The target is a thioesterase from Marinobacter.

Target sequence: MTSYITTPIQTRMTDFDAYGHINNVSYVNFLEIARVQSFEEVLQVDLSRYTGLTAKTEISYLRPITRETAIAVNMGVNEIGNKSVNLALEVVDANDHSAVFAKAEIVQVTFDLKTGKPCPHTEEMRGQLEALKNGEADFTQAA

Starting binder: SMEVEEFKYGDYTVILAKVEDDFGDYTLRTYYIFIYDKDGFLVKFIQVHLKSDEEFDKLVEKTLKEMENN

Predicted structure:
């Protein structure tokens, strides 16, 4: 996979543990920021009507992140279901995306807030997800 | 309700947790896997909503098998 959306992450004092490394809970928060911002700002999903409920989060922690490192999260698409999408995410060095600190998988279910029920992806959302998965459009965001 | 189990798998420490939340007309089951290496560092975290303990047991077996290959 070579197509992804990049989200720069601003770290805070509370993101670091006593060893000066990003704590495990903060990785989850960074992934959530990237997911929500990508869907709202890049994929143009109206989050006041359609939200993504996470059904699964899996994180593999590969190496620690220290205070001097600028970080970003890259998000691509592994598989697209009828109502769900399997997202591939990587927590990376913002200045060297081959330097991967963690890999993650998030499965989310499209949820219609108006009906209070899961629903199929909208036609526009599915088209955007397919384009991202297949590398058919440029989704790279300016930092 | 909450159930927690801890065991060793080779040099890894594995913690499994299950949380059930009853909302009257349905039950939400959230399952967790935490895997720590021999030095006590978290190397794998999974949080997932599943419909049955059987599905979770299969996920745990798959996850542990993947840890053997890495």
């Amino acid at each position: 996979m070579t197509s992804y959306i990049t989200t720069p992450i601003q770290t805070r004092m509370t993101d670091f543990d006593a060893y000066g490394h990003i704590n495990n809970v903060s990785y989850v928060n960074f992934l959530e920021i990237a997911r929500v911002q990508s869907f709202e700002e890049v994929l143009q999903v109206d989050l006041s009507r359609y939200t993504g409920l996470t059904a699964k989060t899996e994180i593999s922690y590969l190496r620690p992140i220290t205070r001097e490192t600028a970080i970003a999260v890259n998000m691509g698409v592994n598989e697209i279901g009828n109502k769900s999408v399997n997202l591939a995410l990587e927590v990376v060095d913002a200045n060297d995306h081959s330097a991967v600190f963690a890999k993650a998988e998030i499965v989310q279910v499209t949820f219609d807030l108006k009906t209070g029920k899961p629903c199929p992806h909208t036609e526009e959302m599915r088209g955007q997800l397919e384009a991202l998965k297949n590398g058919e459009a440029d989704f790279t965001q300016a930092a | 309700s909450m159930e927690v189990e801890e065991f060793k798998y080779g040099d890894y420490t594995v913690i499994l947790a299950k949380v059930e939340d009853d909302f009257g007309d349905y039950t939400l089951r959230t399952y967790y896997i935490f895997i720590y290496d021999k030095d006590g560092f978290l190397v794998k975290f999974i949080q997932v909503h599943l419909k049955s303990d059987e599905e979770f047991d299969k996920l745990v077996e798959k996850t542990l098998k993947e840890m053997e290959n890495n």

All structures and binding effects here are a model's best guesses, computed rather than measured.

## Candidate 1

The binder mutations are K44→L, Q47→Y and V48→Q. K44 forms a salt bridge with target E58 and a hydrogen bond with S60, Q47 pairs with the T57 backbone, and V48 touches K56. Predicted affinity falls sharply, so the starting design remains the template (the best design so far). No reliable binding pose emerges. Leucine cannot make either of the lysine's polar interactions, which may contribute.

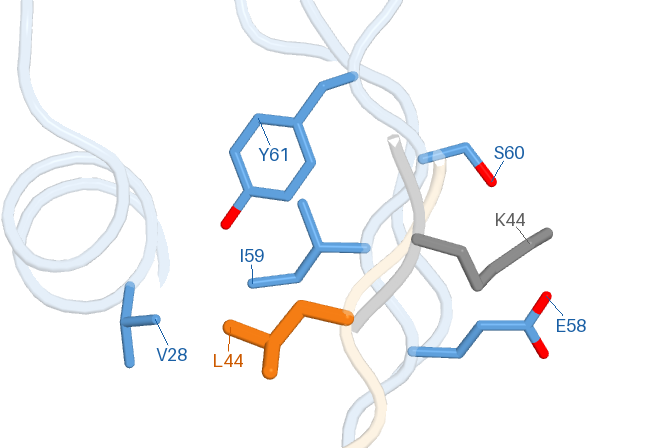
K44→L near target E58 and S60, with the old side chain gray, the new one orange and target residues blue. Each close-up shows one of several predicted models, with close polar atoms joined by dashes; some don't hold up in repeat predictions, and the text doesn't count them.

## Candidate 2

Next come binder F45→L, I46→L and L59→F. F45 pairs with the target I59 backbone and lies against I59 and Y61, I46 touches E58, and helix residue L59 grazes K56. The candidate is far inferior by the score, and the model cannot place it confidently. All three swaps stay hydrophobic, so shape may be the issue.

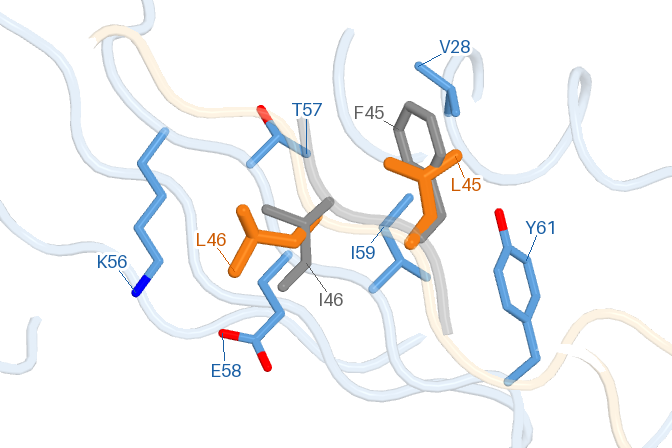
F45→L and I46→L near target E58, I59 and Y61.

## Candidate 3

This one combines L42→A, V43→M and I46→N. Loop residue L42 rests against target N24 and Y61, V43 hydrogen-bonds backbone to backbone with Y61, and I46 touches E58. The modelled interaction gets weaker. A42 no longer reaches N24, the other two keep their contacts, and F45 gains target V28. Less hydrophobic surface at 42 and 46 could explain the loss.

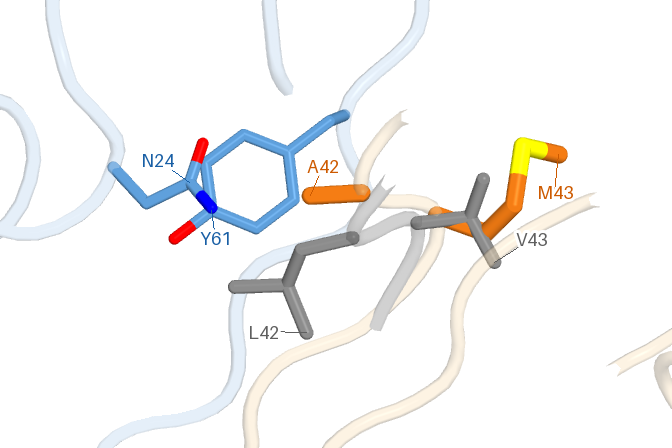
V43→M and L42→A beside target N24 and Y61.

## Candidate 4

The mutations are L42→Y, K44→F and E66→K. L42 touches target N24 and Y61, K44 bonds to E58 and S60, and helix residue E66 sits near the like-charged E58. Predicted affinity falls. Y42 additionally reaches target N23, and K66 forms a salt bridge with E58, while F44 merely leans on E58 and S60. The new bridge apparently does not make up for the other changes.

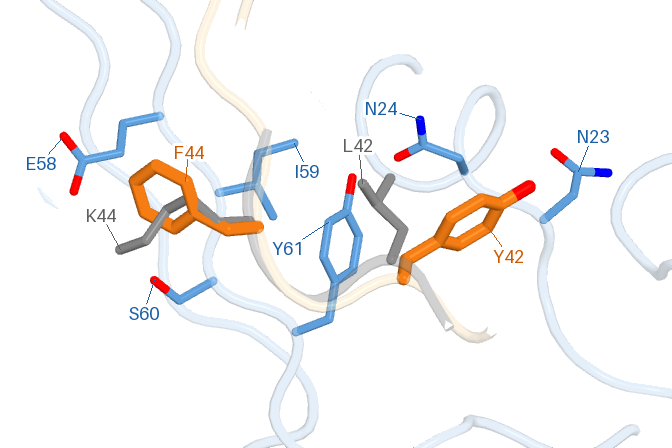
K44→F and L42→Y with target N23, N24, E58, S60 and Y61.

## Candidate 5

Here we have L42→I, I46→S and V48→Q, replacing residues that touch target N24 and Y61, E58, and K56, respectively. The modelled interaction gets much weaker. I42 and Q48 keep those contacts, but S46 only brushes target T57 and E58, and the K44 salt bridge disappears. Perhaps I46 helps hold E58 where the lysine can reach it.

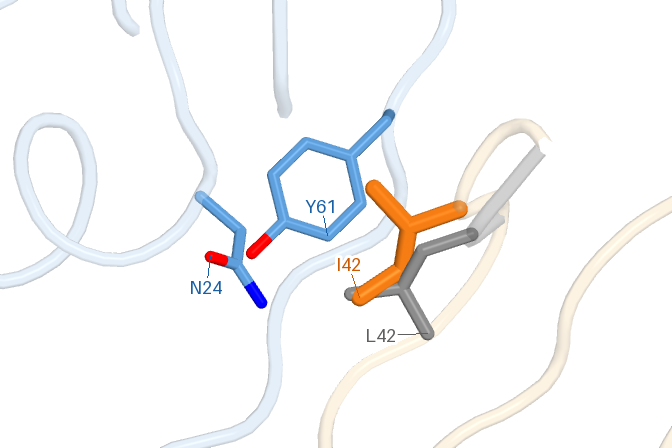
L42→I beside target N24 and Y61.

## Candidate 6

L42→D, K44→S and F45→Y alter the side chains meeting target N24, E58, S60, I59 and Y61. By the score, the result is far inferior, and its pose is too uncertain to read contacts from. Serine cannot form the salt bridge, and aspartate puts a charge where leucine met an aromatic ring. Either could be costly.

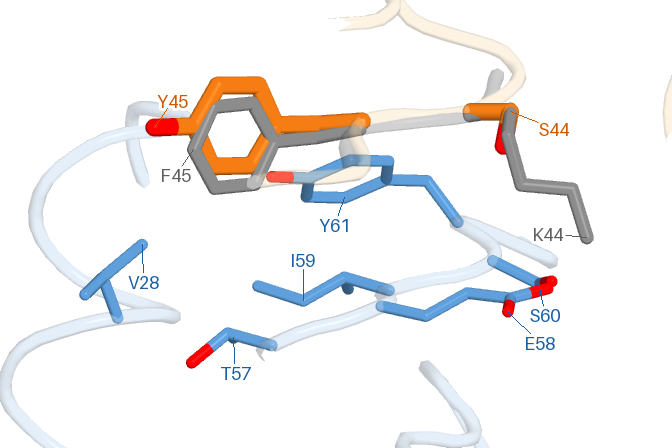
F45→Y and K44→S near target E58, I59, S60 and Y61, with the variant overlaid on the template's pose.

## Candidate 7

This candidate carries L42→A, F45→Y and I46→M. In the template, L42 touches target N24 and Y61, F45 touches I59 and Y61, and I46 touches E58. Predicted affinity drops steeply. Y45 adds target V28 and T57, and M46 still meets E58, but A42 loses N24 and K44 stops nestling against E58. Those losses may outweigh the tyrosine's wider reach.

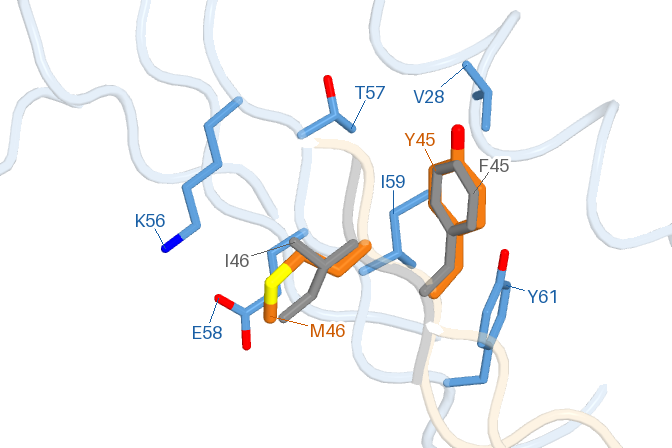
F45→Y and I46→M near target V28, T57, E58, I59 and Y61.

## Candidate 8

The mutations are M2→E, V48→I and H49→I. M2 has no consistent target contact, V48 touches target K56, and H49 both touches A55 and pairs with its backbone. The candidate is superior by the score and becomes the template. I48 still meets K56, while I49 keeps only the backbone bond, so the contacts do not explain the gain. Isoleucine favors β-strands and might steady this end of the binder's pairing strand.

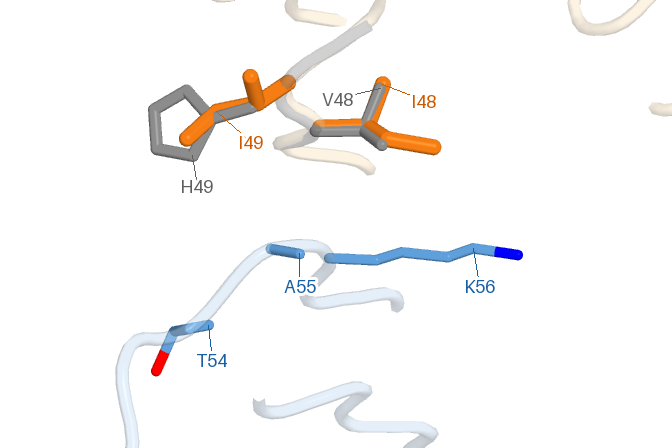
H49→I and V48→I beside target T54, A55 and K56.

## Candidate 9

Now V43→G, F45→Y and I48→T go in. V43 pairs with the target Y61 backbone, F45 lies against I59 and Y61, and I48 touches K56. The modelled interaction weakens. All those contacts survive, and T48 adds a hydrogen bond to the target A55 backbone. Glycine's flexibility may loosen the strand, or the tyrosine hydroxyl may suit this hydrophobic patch poorly.

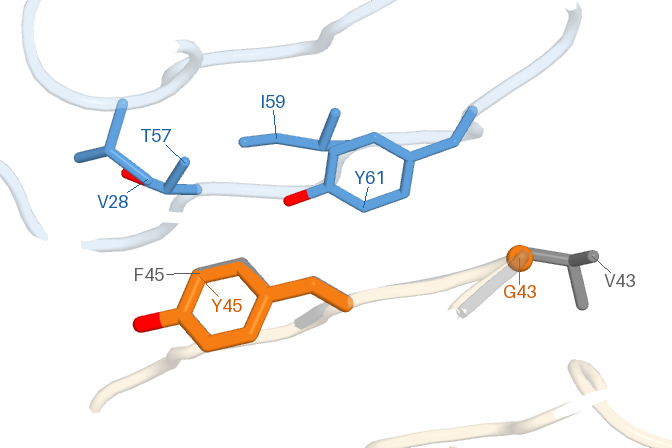
F45→Y and V43→G near target I59 and Y61.

## Candidate 10

This round brings L42→Q, Q47→E and E68→A. L42 touches target N24 and Y61, Q47 pairs with the T57 backbone, and E68 makes no lasting target contact. Predicted affinity is essentially unchanged, and the template stays. Q42 keeps both contacts and hydrogen-bonds to N24, perhaps trading hydrophobic burial for a polar bond of similar value. E47 retains the backbone pairing.

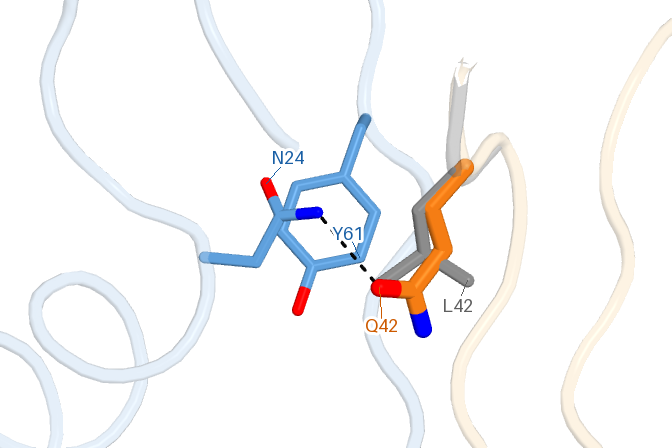
L42→Q beside target N24 and Y61.

## Candidate 11

L42→Q returns with I48→V and I49→L. L42 meets target N24 and Y61, I48 meets K56, and I49 pairs with the A55 backbone. The score puts this about level with the template, which is kept. Q42 again bonds to N24, V48 holds K56, and L49 adds side-chain contact with A55. Isoleucine itself therefore seems dispensable at 48 and 49.

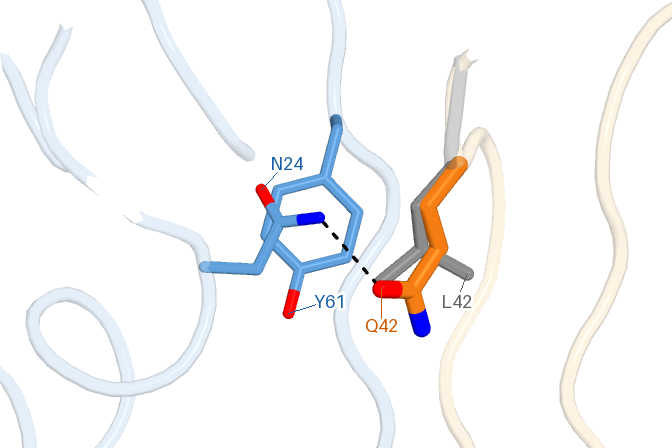
L42→Q with target N24 and Y61.

## Candidate 12

The set is I46→Q, Q47→L and I49→L. I46 touches target E58, while Q47 and I49 pair with the backbones of T57 and A55. Predicted affinity falls a long way, leaving no dependable pose. Since L49 is tolerated in candidate 11, suspicion falls on 46 and 47, where the hydrophobic and polar side chains have traded places.

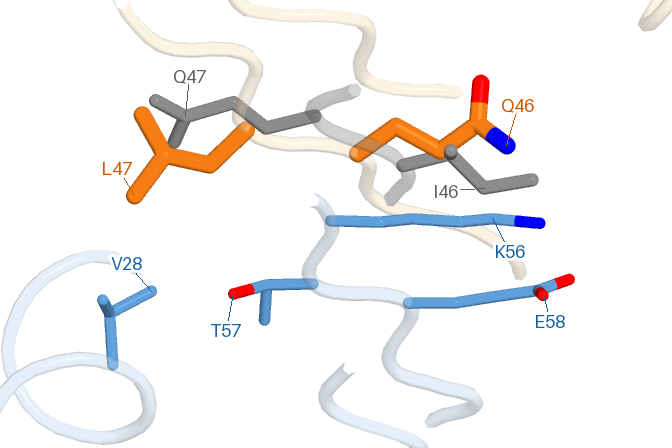
Q47→L and I46→Q near target K56, T57 and E58.

## Candidate 13

F45→I, Q47→Y and I49→M change residues paired with the backbones of target I59, T57 and A55. F45 also lies against I59 and Y61. This candidate is inferior by the score. The backbone bonds hold, Y47 gains side-chain contact with T57, and binder E66 is no longer close to target E58. However, I45 loses side-chain contact with I59, suggesting it covers the patch less well than a ring.

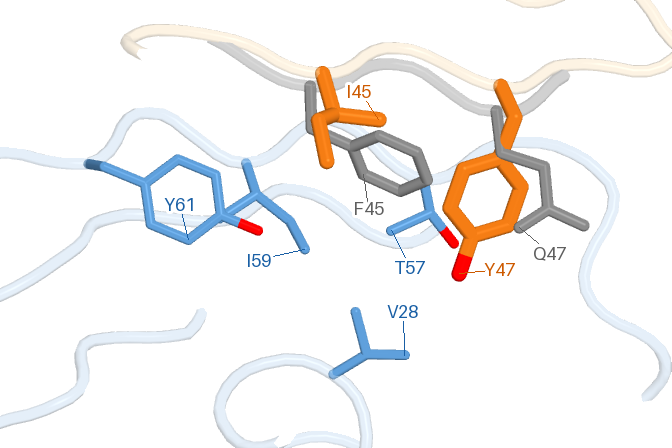
F45→I and Q47→Y near target T57, I59 and Y61.

## Candidate 14

Next are L42→N, K44→V and I46→R. L42 touches target N24 and Y61, K44 bonds to E58 and S60, and I46 touches E58. The modelled interaction becomes far weaker, with no trustworthy pose. Arginine could in principle pair with E58, but it does not appear to compensate for losing the lysine and isoleucine.

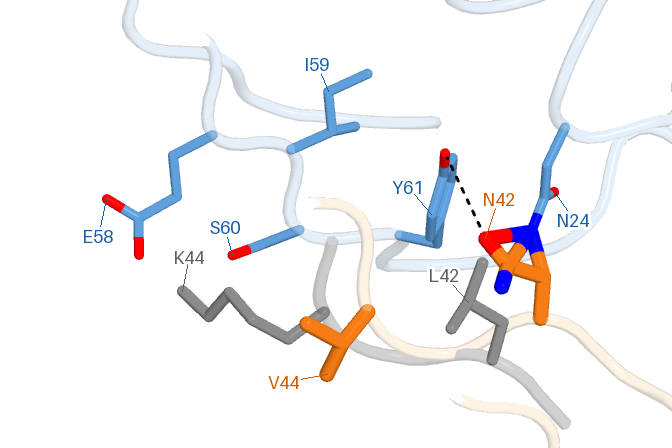
L42→N and K44→V near target N24, E58, S60 and Y61.

## Candidate 15

The mutations are V43→I, I46→F and I48→V, at residues meeting the target Y61 backbone, E58 and K56, respectively. Predicted affinity plunges, and the model finds no convincing placement. V48 is tolerated in candidate 11, so extra bulk at 46 or 43 is the likelier cause. A rigid ring may not fit beside E58.

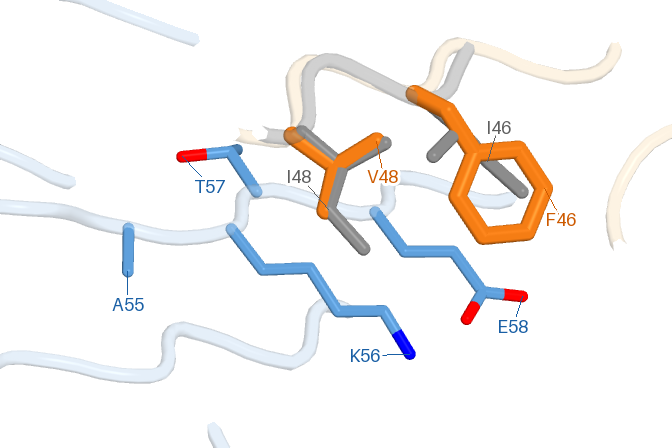
I46→F and I48→V near target K56 and E58.

## Candidate 16

This one has A17→K, F45→W and Q47→E. A17 has no regular target contact, F45 lies against target I59 and Y61, and Q47 pairs with the T57 backbone. Predicted affinity rises, making this the new template. W45 keeps the old contacts and extends to target V28 and T57, E47 keeps the pairing, and K17 stays clear of the target. The larger ring plausibly fills the patch better, though its effect is not isolated.

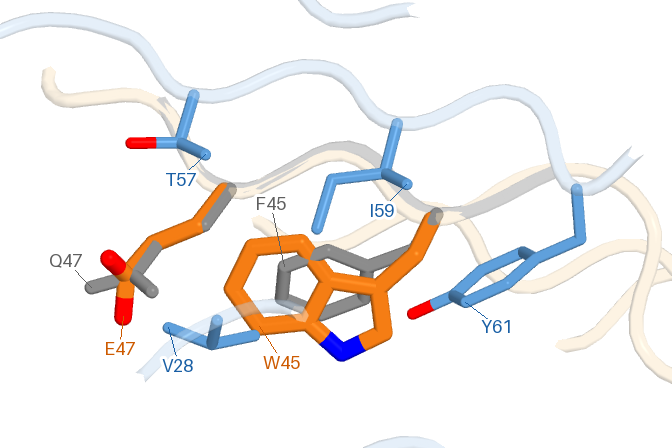
F45→W and Q47→E with target V28, T57, I59 and Y61.

## Candidate 17

D21→E and D37→N, at binder positions without stable target contacts, accompany L42→Q, which replaces the leucine against target N24 and Y61. The modelled interaction is about as strong as before, so the template stands. Q42 adds its hydrogen bond to N24 and the other two remain uninvolved, supporting the idea that leucine and glutamine are interchangeable here.

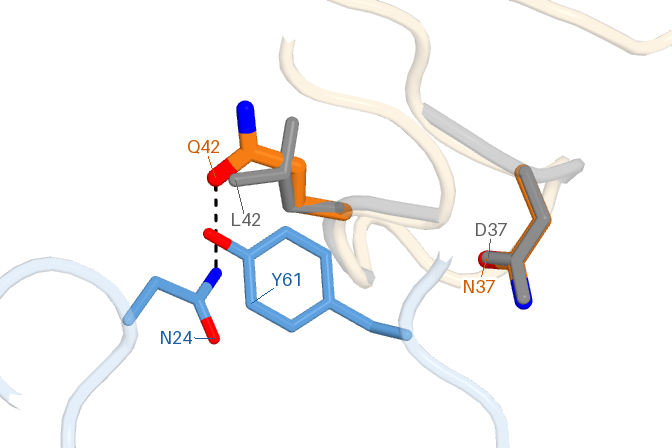
L42→Q and D37→N, shown with target N24 and Y61.

## Candidate 18

The mutations are L42→Q, W45→F and I48→T. L42 touches target N24 and Y61, W45 spans V28, T57, I59 and Y61, and I48 touches K56. By the score it is roughly a tie, and the template is retained. F45 gives up V28 and T57, while Q42 and T48 add hydrogen bonds to N24 and the A55 backbone. Either these offset the smaller ring, or tryptophan contributes less than its contacts suggest.

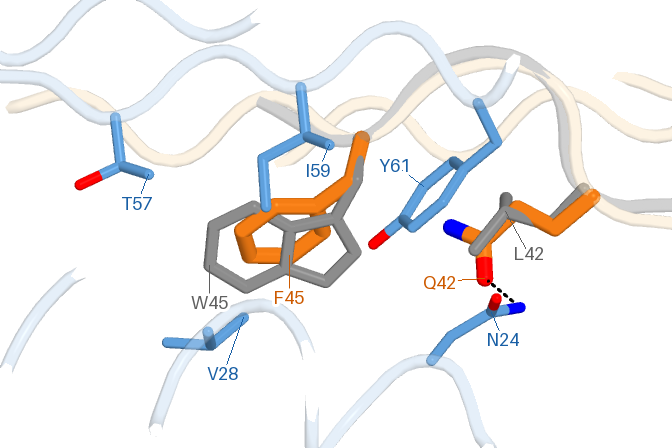
W45→F and L42→Q with target N24, V28, T57, I59 and Y61.

## What the predictions favor

The best design is candidate 16: SEEVEEFKYGDYTVILKKVEDDFGDYTLRTYYIFIYDKDGFLVKWIEIILKSDEEFDKLVEKTLKEMENN

It carries M2→E, A17→K, F45→W, Q47→E, V48→I and H49→I. It is far superior to the start by the score, and its interface is predicted with confidence.

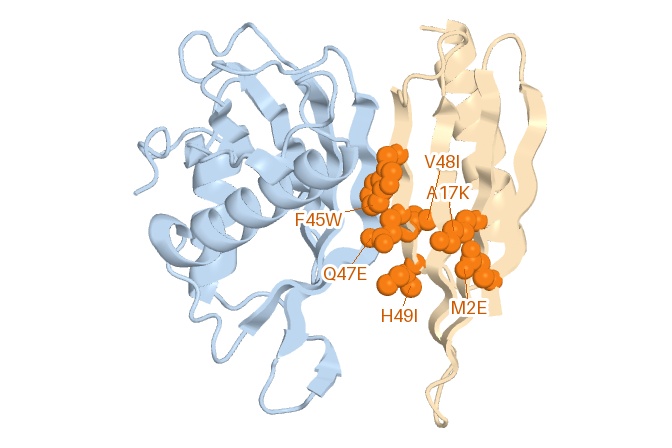
The final complex, with the target pale blue, the binder pale orange and side chains that differ from the start as orange spheres.

The predictions favor a binder strand running antiparallel to the target's, with positions 43, 45, 47 and 49 hydrogen-bonded to the backbones of target Y61, I59, T57 and A55. Binder position 45 suits tryptophan or phenylalanine against target I59 and Y61, with tryptophan also reaching V28 and T57. Position 44 suits lysine, which bonds to target E58 and S60, and position 46 suits isoleucine alongside E58.

Elsewhere on the binder there is more freedom: leucine or glutamine at 42, glutamine or glutamate at 47, isoleucine, valine or possibly threonine at 48, and isoleucine or leucine at 49.

Avoid replacing binder V43, K44 or I46, or putting tyrosine, leucine or isoleucine at 45. Every candidate that does so loses predicted affinity, although each carries other mutations too, so the blame on any one position remains an inference.